# Fitting a minibinder to an NlpC/P60 family protein

How does a binder grip a surface where lysines, tyrosine rings and exposed backbone lie side by side? Each polar group it covers gives up water and needs a partner in return, while each nonpolar patch needs a side chain of matching shape. That is the problem at this site on an NlpC/P60 family protein from Mucilaginibacter, where a helix lies beside several strands.

Target sequence: MNLLSLLLAITINGNSFLKTDTTDYWHVAYNSKIIARYTAFDKAPIRIKKSAVKDGDILLVTYGDDTPGDAQHTGLYILGANKKRIMITTAKEGEPLKFYLNYALATQKQYHLKDLDFFYFDDKRDHFIFKLIIQ

Starting 86-residue minibinder: GELSPEDRRDIAAFLLQYLDQKRSEASAFDDDEDEDDEEAIRTVERLLKRVRSGKGDRDAVRELIEFLAKHMDPDRASWVLRTLRQ

All structures and binding effects here are predicted by computation, and none has been measured in a laboratory. Each trial makes substitutions in the template, the best binder so far, and is compared with it. Residues belong to the binder unless identified as the target's.

## Helix 1, helix 4 and a loop

Trial 1. What does Q21V+S78E+W79L do, with one substitution in helix 1 and two in helix 4?

Prediction: binding is weaker. Q21 hydrogen-bonds to target T89 and T90, which valine only grazes. L79 lies against target Y103, T107 and Q110, whereas tryptophan covers target K109 and Q110, and E78 brushes target Y111. Lost hydrogen bonds may contribute, but the substitutions cannot be separated here.

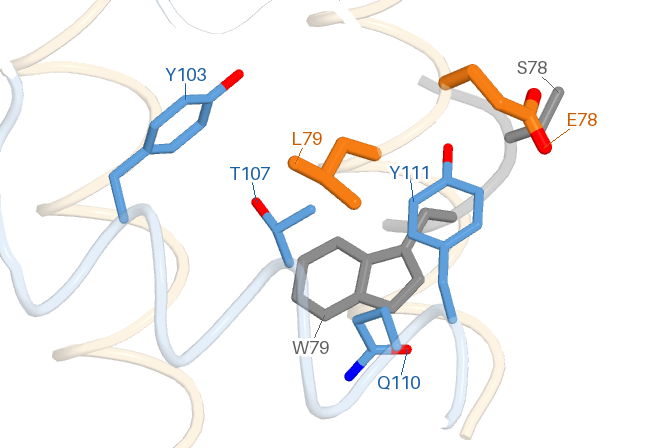
W79L and S78E near target Y103, T107, Q110 and Y111, with old side chains gray, new ones orange and target residues blue. The close-ups each come from a single predicted structure, whose polar contacts are dashed; some don't hold up in repeat predictions, and the text doesn't count them.

Trial 2. What follows from R76M in helix 4?

Prediction: it is tolerated, and the template stays. Arginine's hydrogen bonds to target Y103, T107 and Q110 give way to faint methionine contacts. Meanwhile S78 and W79 pick up target Y111, which may compensate.

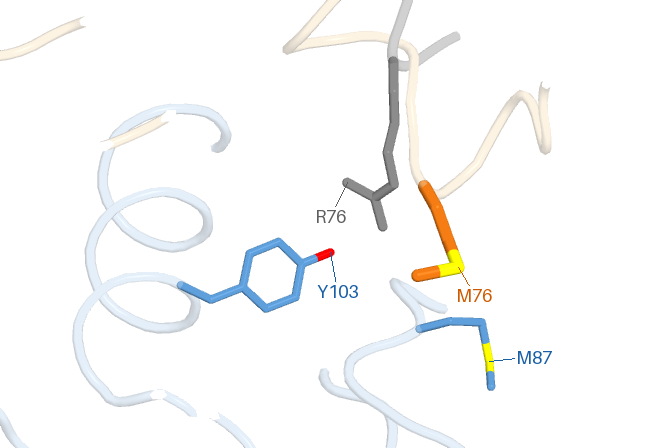
R76M beside target M87 and Y103.

Trial 3. How does F14A+A28E+F29K fare?

Prediction: the variant binds more weakly. In helix 1, A14 keeps phenylalanine's contact with target Y103 but no longer reaches target A106. In the loop, K29 gives up the packing on target H73, and E28 approaches the like-charged target E95. Either lost packing or repulsion could be responsible.

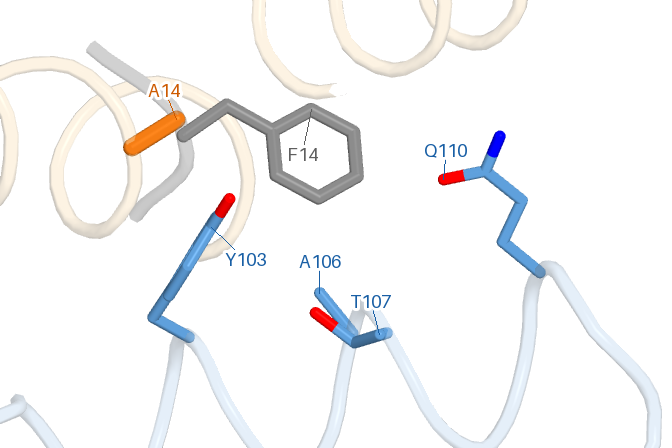
F14A with target Y103, A106, T107 and Q110.

Trial 4. What about Q17I, midway along helix 1?

Prediction: binding is far weaker. Glutamine hydrogen-bonds to the backbone of target K98 and Y100 while resting against target F99 and Y103. The variant cannot be placed reliably, but isoleucine has no amide and would probably leave those backbone groups without partners.

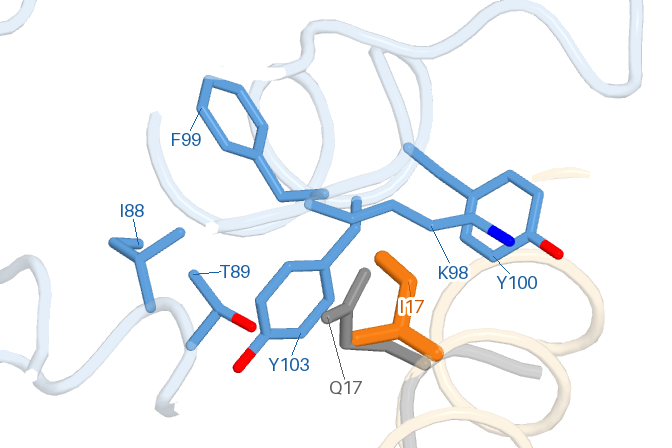
Q17I overlaid on the template's pose, near target K98, F99, Y100 and Y103.

Trial 5. Where does F14L+L16H+R76E lead?

Prediction: binding is about unchanged, so the starting design remains the template. L14 still meets target Y103, and H16 adds a hydrogen bond to the packing on target Y100. E76 loses arginine's hydrogen bonds and settles against target M87. Gains and losses may cancel.

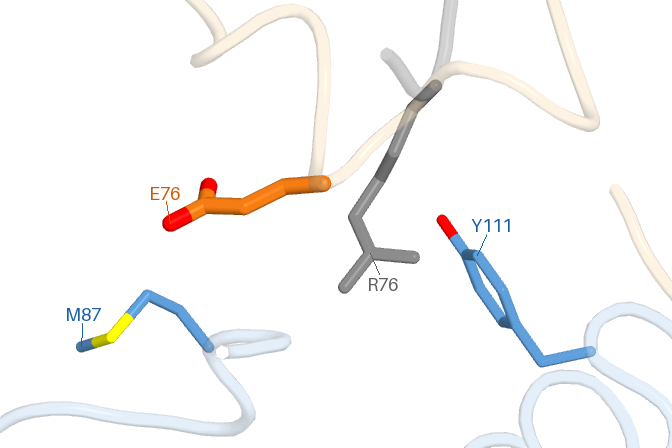
R76E with target M87 and Y111.

## The start of helix 1

Trial 6. What happens when E6M+D7A+D10V replaces three acidic residues?

Prediction: the variant binds more tightly, and it becomes the template. E6 and D10 surrender their salt bridges to target K109. M6 only skims that lysine, A7 has no lasting contact, and V10 keeps the packing on target A106, now joined by W79. Exposed salt bridges often earn little because water competes for both charges, so nonpolar residues may suit this edge better.

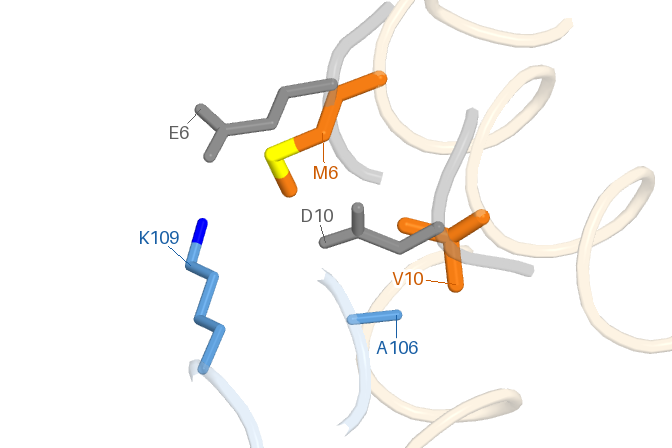
D10V and E6M near target A106 and K109.

## Around position 76

Trial 7. What is the effect of F29K+R76M+R82D?

Prediction: it is severely damaging, and no dependable complex emerges. In the template, F29 grazes target K92 and R82 has no steady partner, while R76 hydrogen-bonds to target Y103, T107 and Q110. That makes R76M a suspect, though this trial cannot single it out.

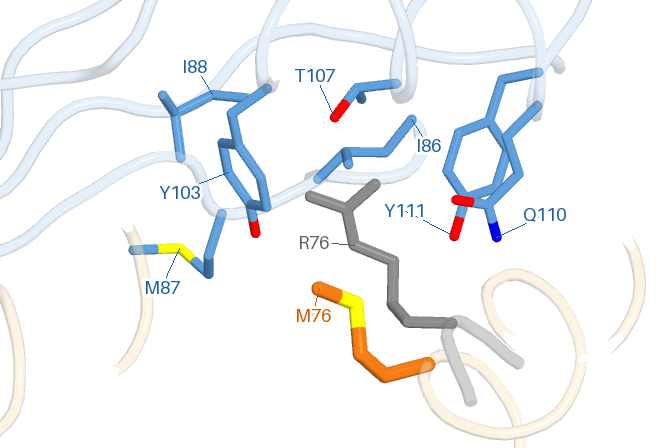
R76M overlaid on the template's pose, near target Y103, T107, Q110 and Y111.

Trial 8. And R76M alone, on this template?

Prediction: binding is far weaker, with no reliable placement. A substitution tolerated in trial 2 is costly in this background. Here R76 also packs against target T107 and Y111, so the interface may lean on it more, although the contacts do not fully explain the difference.

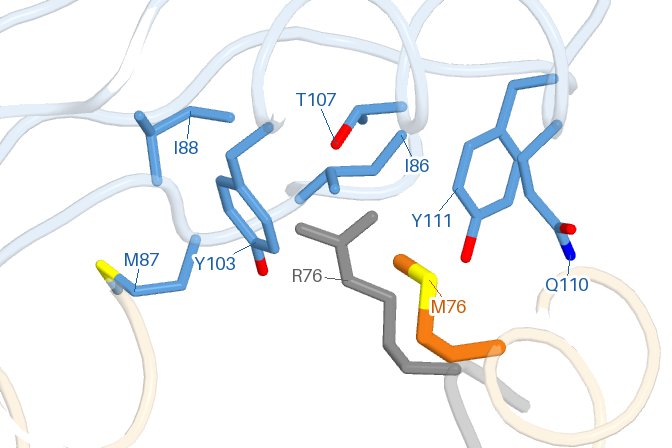
R76M among target M87, Y103, T107, Q110 and Y111.

Trial 9. How does the short, branched side chain of R76V compare?

Prediction: the variant binds far more weakly, and its position is uncertain. Valine has neither arginine's reach nor its hydrogen-bond donors, which this template seems to need. R76 stays.

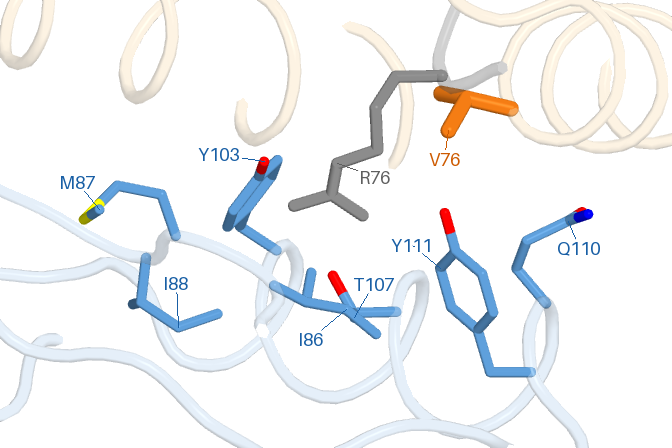
R76V among target M87, Y103, T107, Q110 and Y111.

## The face of helix 1

Trial 10. What does D20L do opposite a target strand?

Prediction: it is advantageous, and it joins the template. Aspartate makes a salt bridge with target K98 and a hydrogen bond to target Y100; leucine instead packs across target K98, F99 and Y100. Lysine's hydrocarbon stem and the rings plausibly form a nonpolar seat. Further along, Q21 loses its bond to the backbone of target T90, but E25 gains a bond to that threonine. S24 now rests on target A91 and bonds backbone to backbone with target K92.

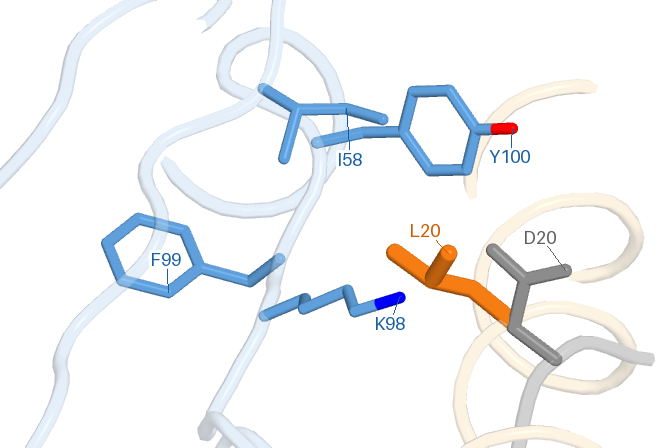
D20L with target I58, K98, F99 and Y100.

Trial 11. What if V10D restores the original aspartate?

Prediction: binding is far weaker, and the complex cannot be modelled with confidence. V10 has no steady target contact in this template, so contacts do not explain the loss. Still, the isolated reversal shows that position 10 matters in its own right.

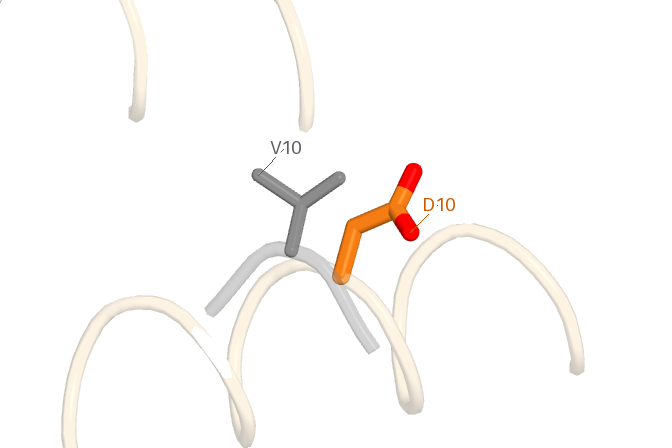
V10D overlaid on the template's pose, with no target residue close enough to draw.

Trial 12. What comes of L16A?

Prediction: it is strongly damaging. Alanine still touches target Y100, as leucine does, but S24 loses its hold on target A91 and K92. A larger side chain may brace the helix against the tyrosine, which would also fit the tolerance of histidine in trial 5.

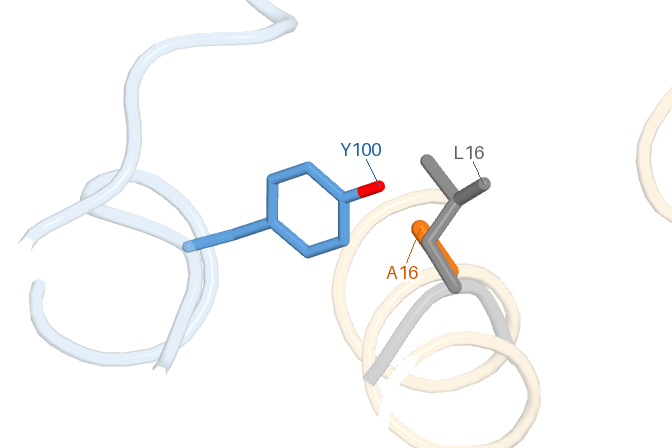
L16A beside target Y100.

Trial 13. How does V10D+F14A+Q21V behave?

Prediction: the variant binds far more weakly. D10 regains its salt bridge to target K109, and A14 still meets target Y103. V21 exchanges a hydrogen bond to target T90 for packing on target T89, while the S24 and E25 contacts disappear. V10D alone is very costly, so the share of the other two is unclear.

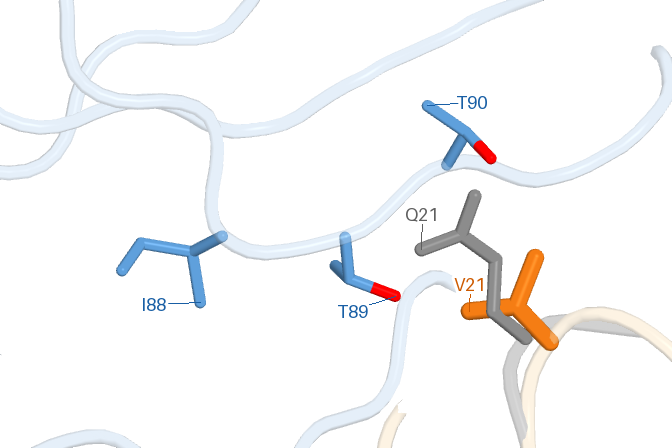
Q21V near target I88, T89 and T90.

## Helix 4 against the target helix

Trial 14. What does W79L do by itself?

Prediction: binding is much weaker. Tryptophan spans target A106, K109 and Q110, whereas leucine sits against target Y103 and Q110. The binder shifts, gaining hydrogen bonds from S78 and R82 but losing the S24 contacts and the packing of A13 on target N102. The broad ring probably helps set the orientation of the whole binder.

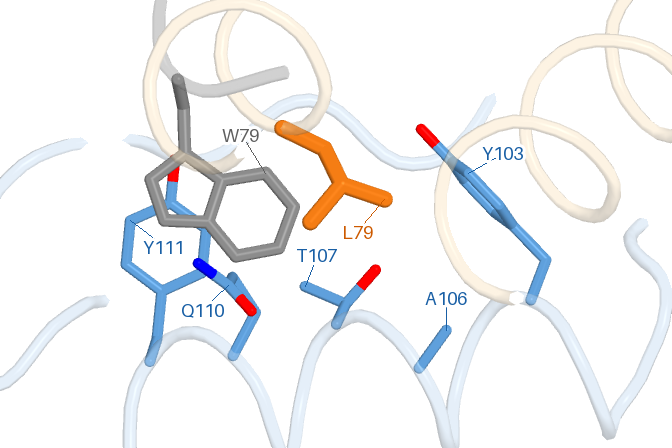
W79L with target Y103, A106, T107, Q110 and Y111.

Trial 15. And S78E, next door?

Prediction: it is tolerated, leaving the template as it is. Neither serine nor glutamate engages the target steadily here, which probably leaves room for the charge.

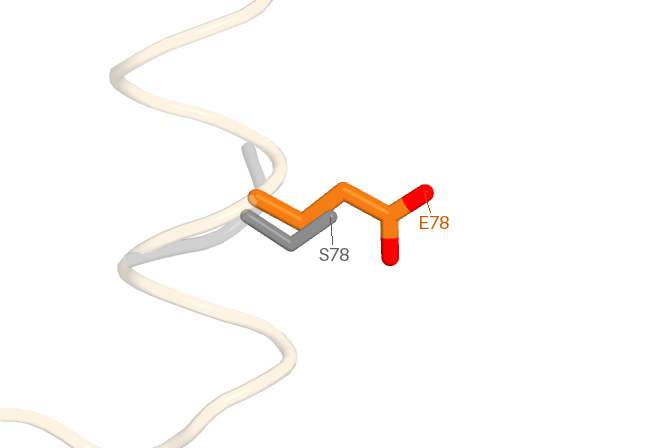
S78E, with no target residue close enough to draw.

Trial 16. What happens with R76A?

Prediction: the variant binds far more weakly. Alanine retains none of arginine's hydrogen bonds or packing along the target helix. M6 and S24 lose their contacts too, suggesting that R76 helps hold helix 1 in position in this template.

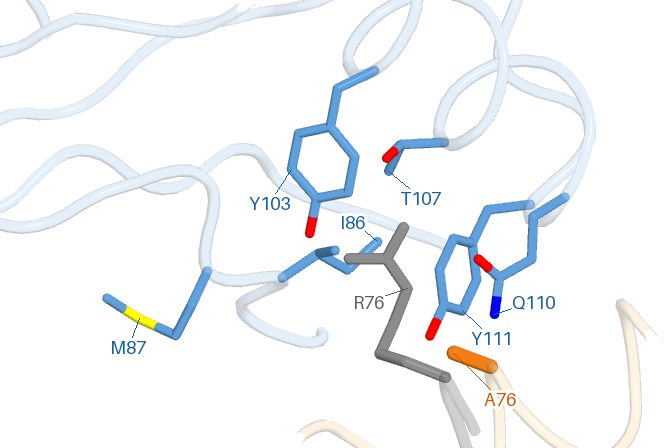
R76A near target M87, Y103, T107, Q110 and Y111.

Trial 17. What does the combination V10D+L16A+W79L give?

Prediction: it is heavily damaging, as each substitution is alone. D10 pairs with target K109, A16 stays on target Y100, and L79 leaves target A106 and K109 for target Y103, T107 and Y111. S24 again lets go, and the new contacts apparently cannot make up for those lost.

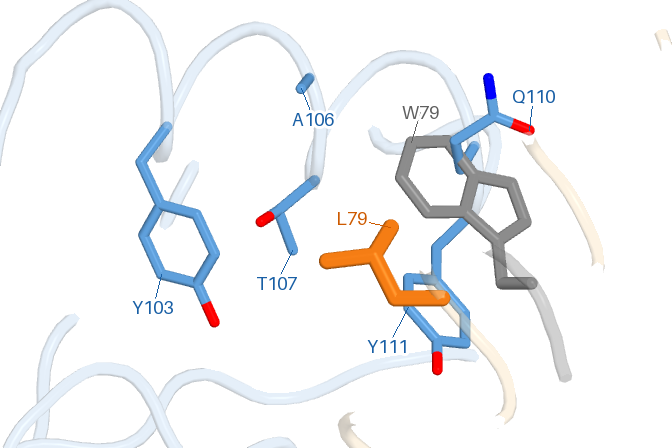
W79L beside target Y103, A106, T107, Q110 and Y111.

## The margins of the interface

Trial 18. Where does V10D+S78E+L84V land?

Prediction: binding is weaker. Positions 78 and 84 have no lasting target contact before or after. D10 recovers target A106 and K109, while R76 loses packing on target T107, Q110 and Y111. The single substitutions point toward V10D, though the contacts do not explain why the loss is milder than in trial 11.

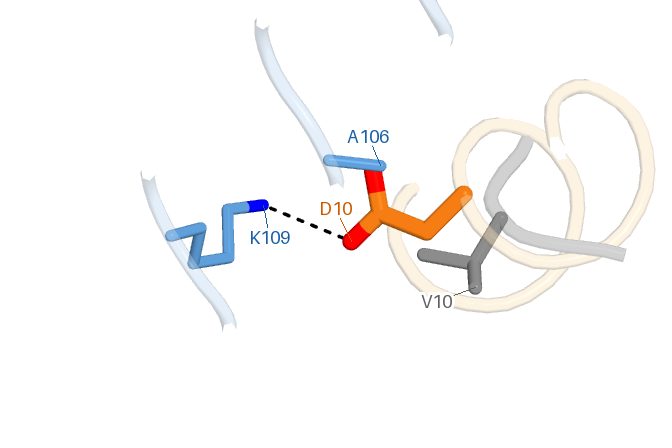
V10D with target A106 and K109.

Trial 19. What about D31G in the loop?

Prediction: binding is essentially unchanged, and the substitution is not kept. Neither residue holds the target. The backbone bond between S24 and target K92 disappears, so losing that bond alone probably does not account for the earlier large losses.

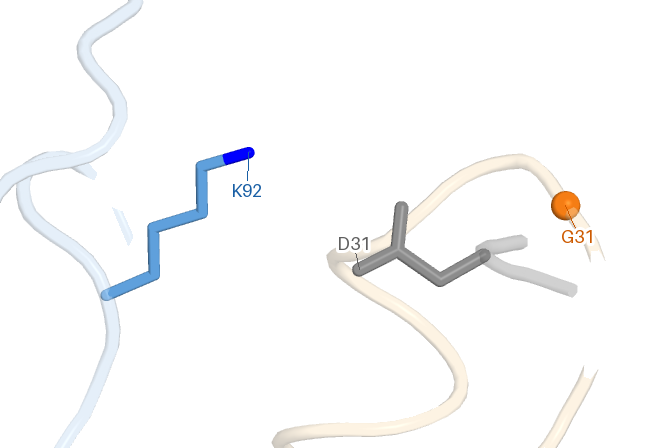
D31G with target K92.

## The whole interface

The best design is the template from trial 10. It carries E6M+D7A+D10V+D20L and is predicted to bind far more tightly than the starting design, with a confidently modelled interface.

Final sequence: GELSPMARRVIAAFLLQYLLQKRSEASAFDDDEDEDDEEAIRTVERLLKRVRSGKGDRDAVRELIEFLAKHMDPDRASWVLRTLRQ

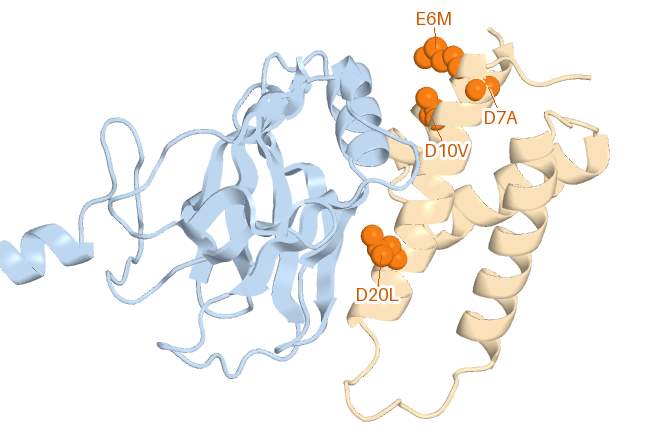
The final complex, with the target pale blue, the binder pale orange and side chains that differ from the start as orange spheres.

What, then, does this target want? Along helix 1, the predictions favor glutamine at 17 to satisfy the backbone of target K98 and Y100, flanked by leucines at 16 and 20 around target Y100. A13 and F14 pack on target Y103, while Q21, S24 and E25 engage target T90 to K92, although none of these is tested alone. At the start of the helix, the nonpolar set M6, A7 and V10 is preferred to the acids.

On helix 4, the predictions favor tryptophan at 79 for broad packing and arginine at 76 for hydrogen bonds to target Y103, T107 and Q110. Positions 31 and 78 accept the substitutions tried.

They argue against isoleucine at 17, shrinking 16 or 79, and replacing R76 once the start of helix 1 is nonpolar. They also disfavor aspartate at 10 or 20, even though each can form a salt bridge with a target lysine.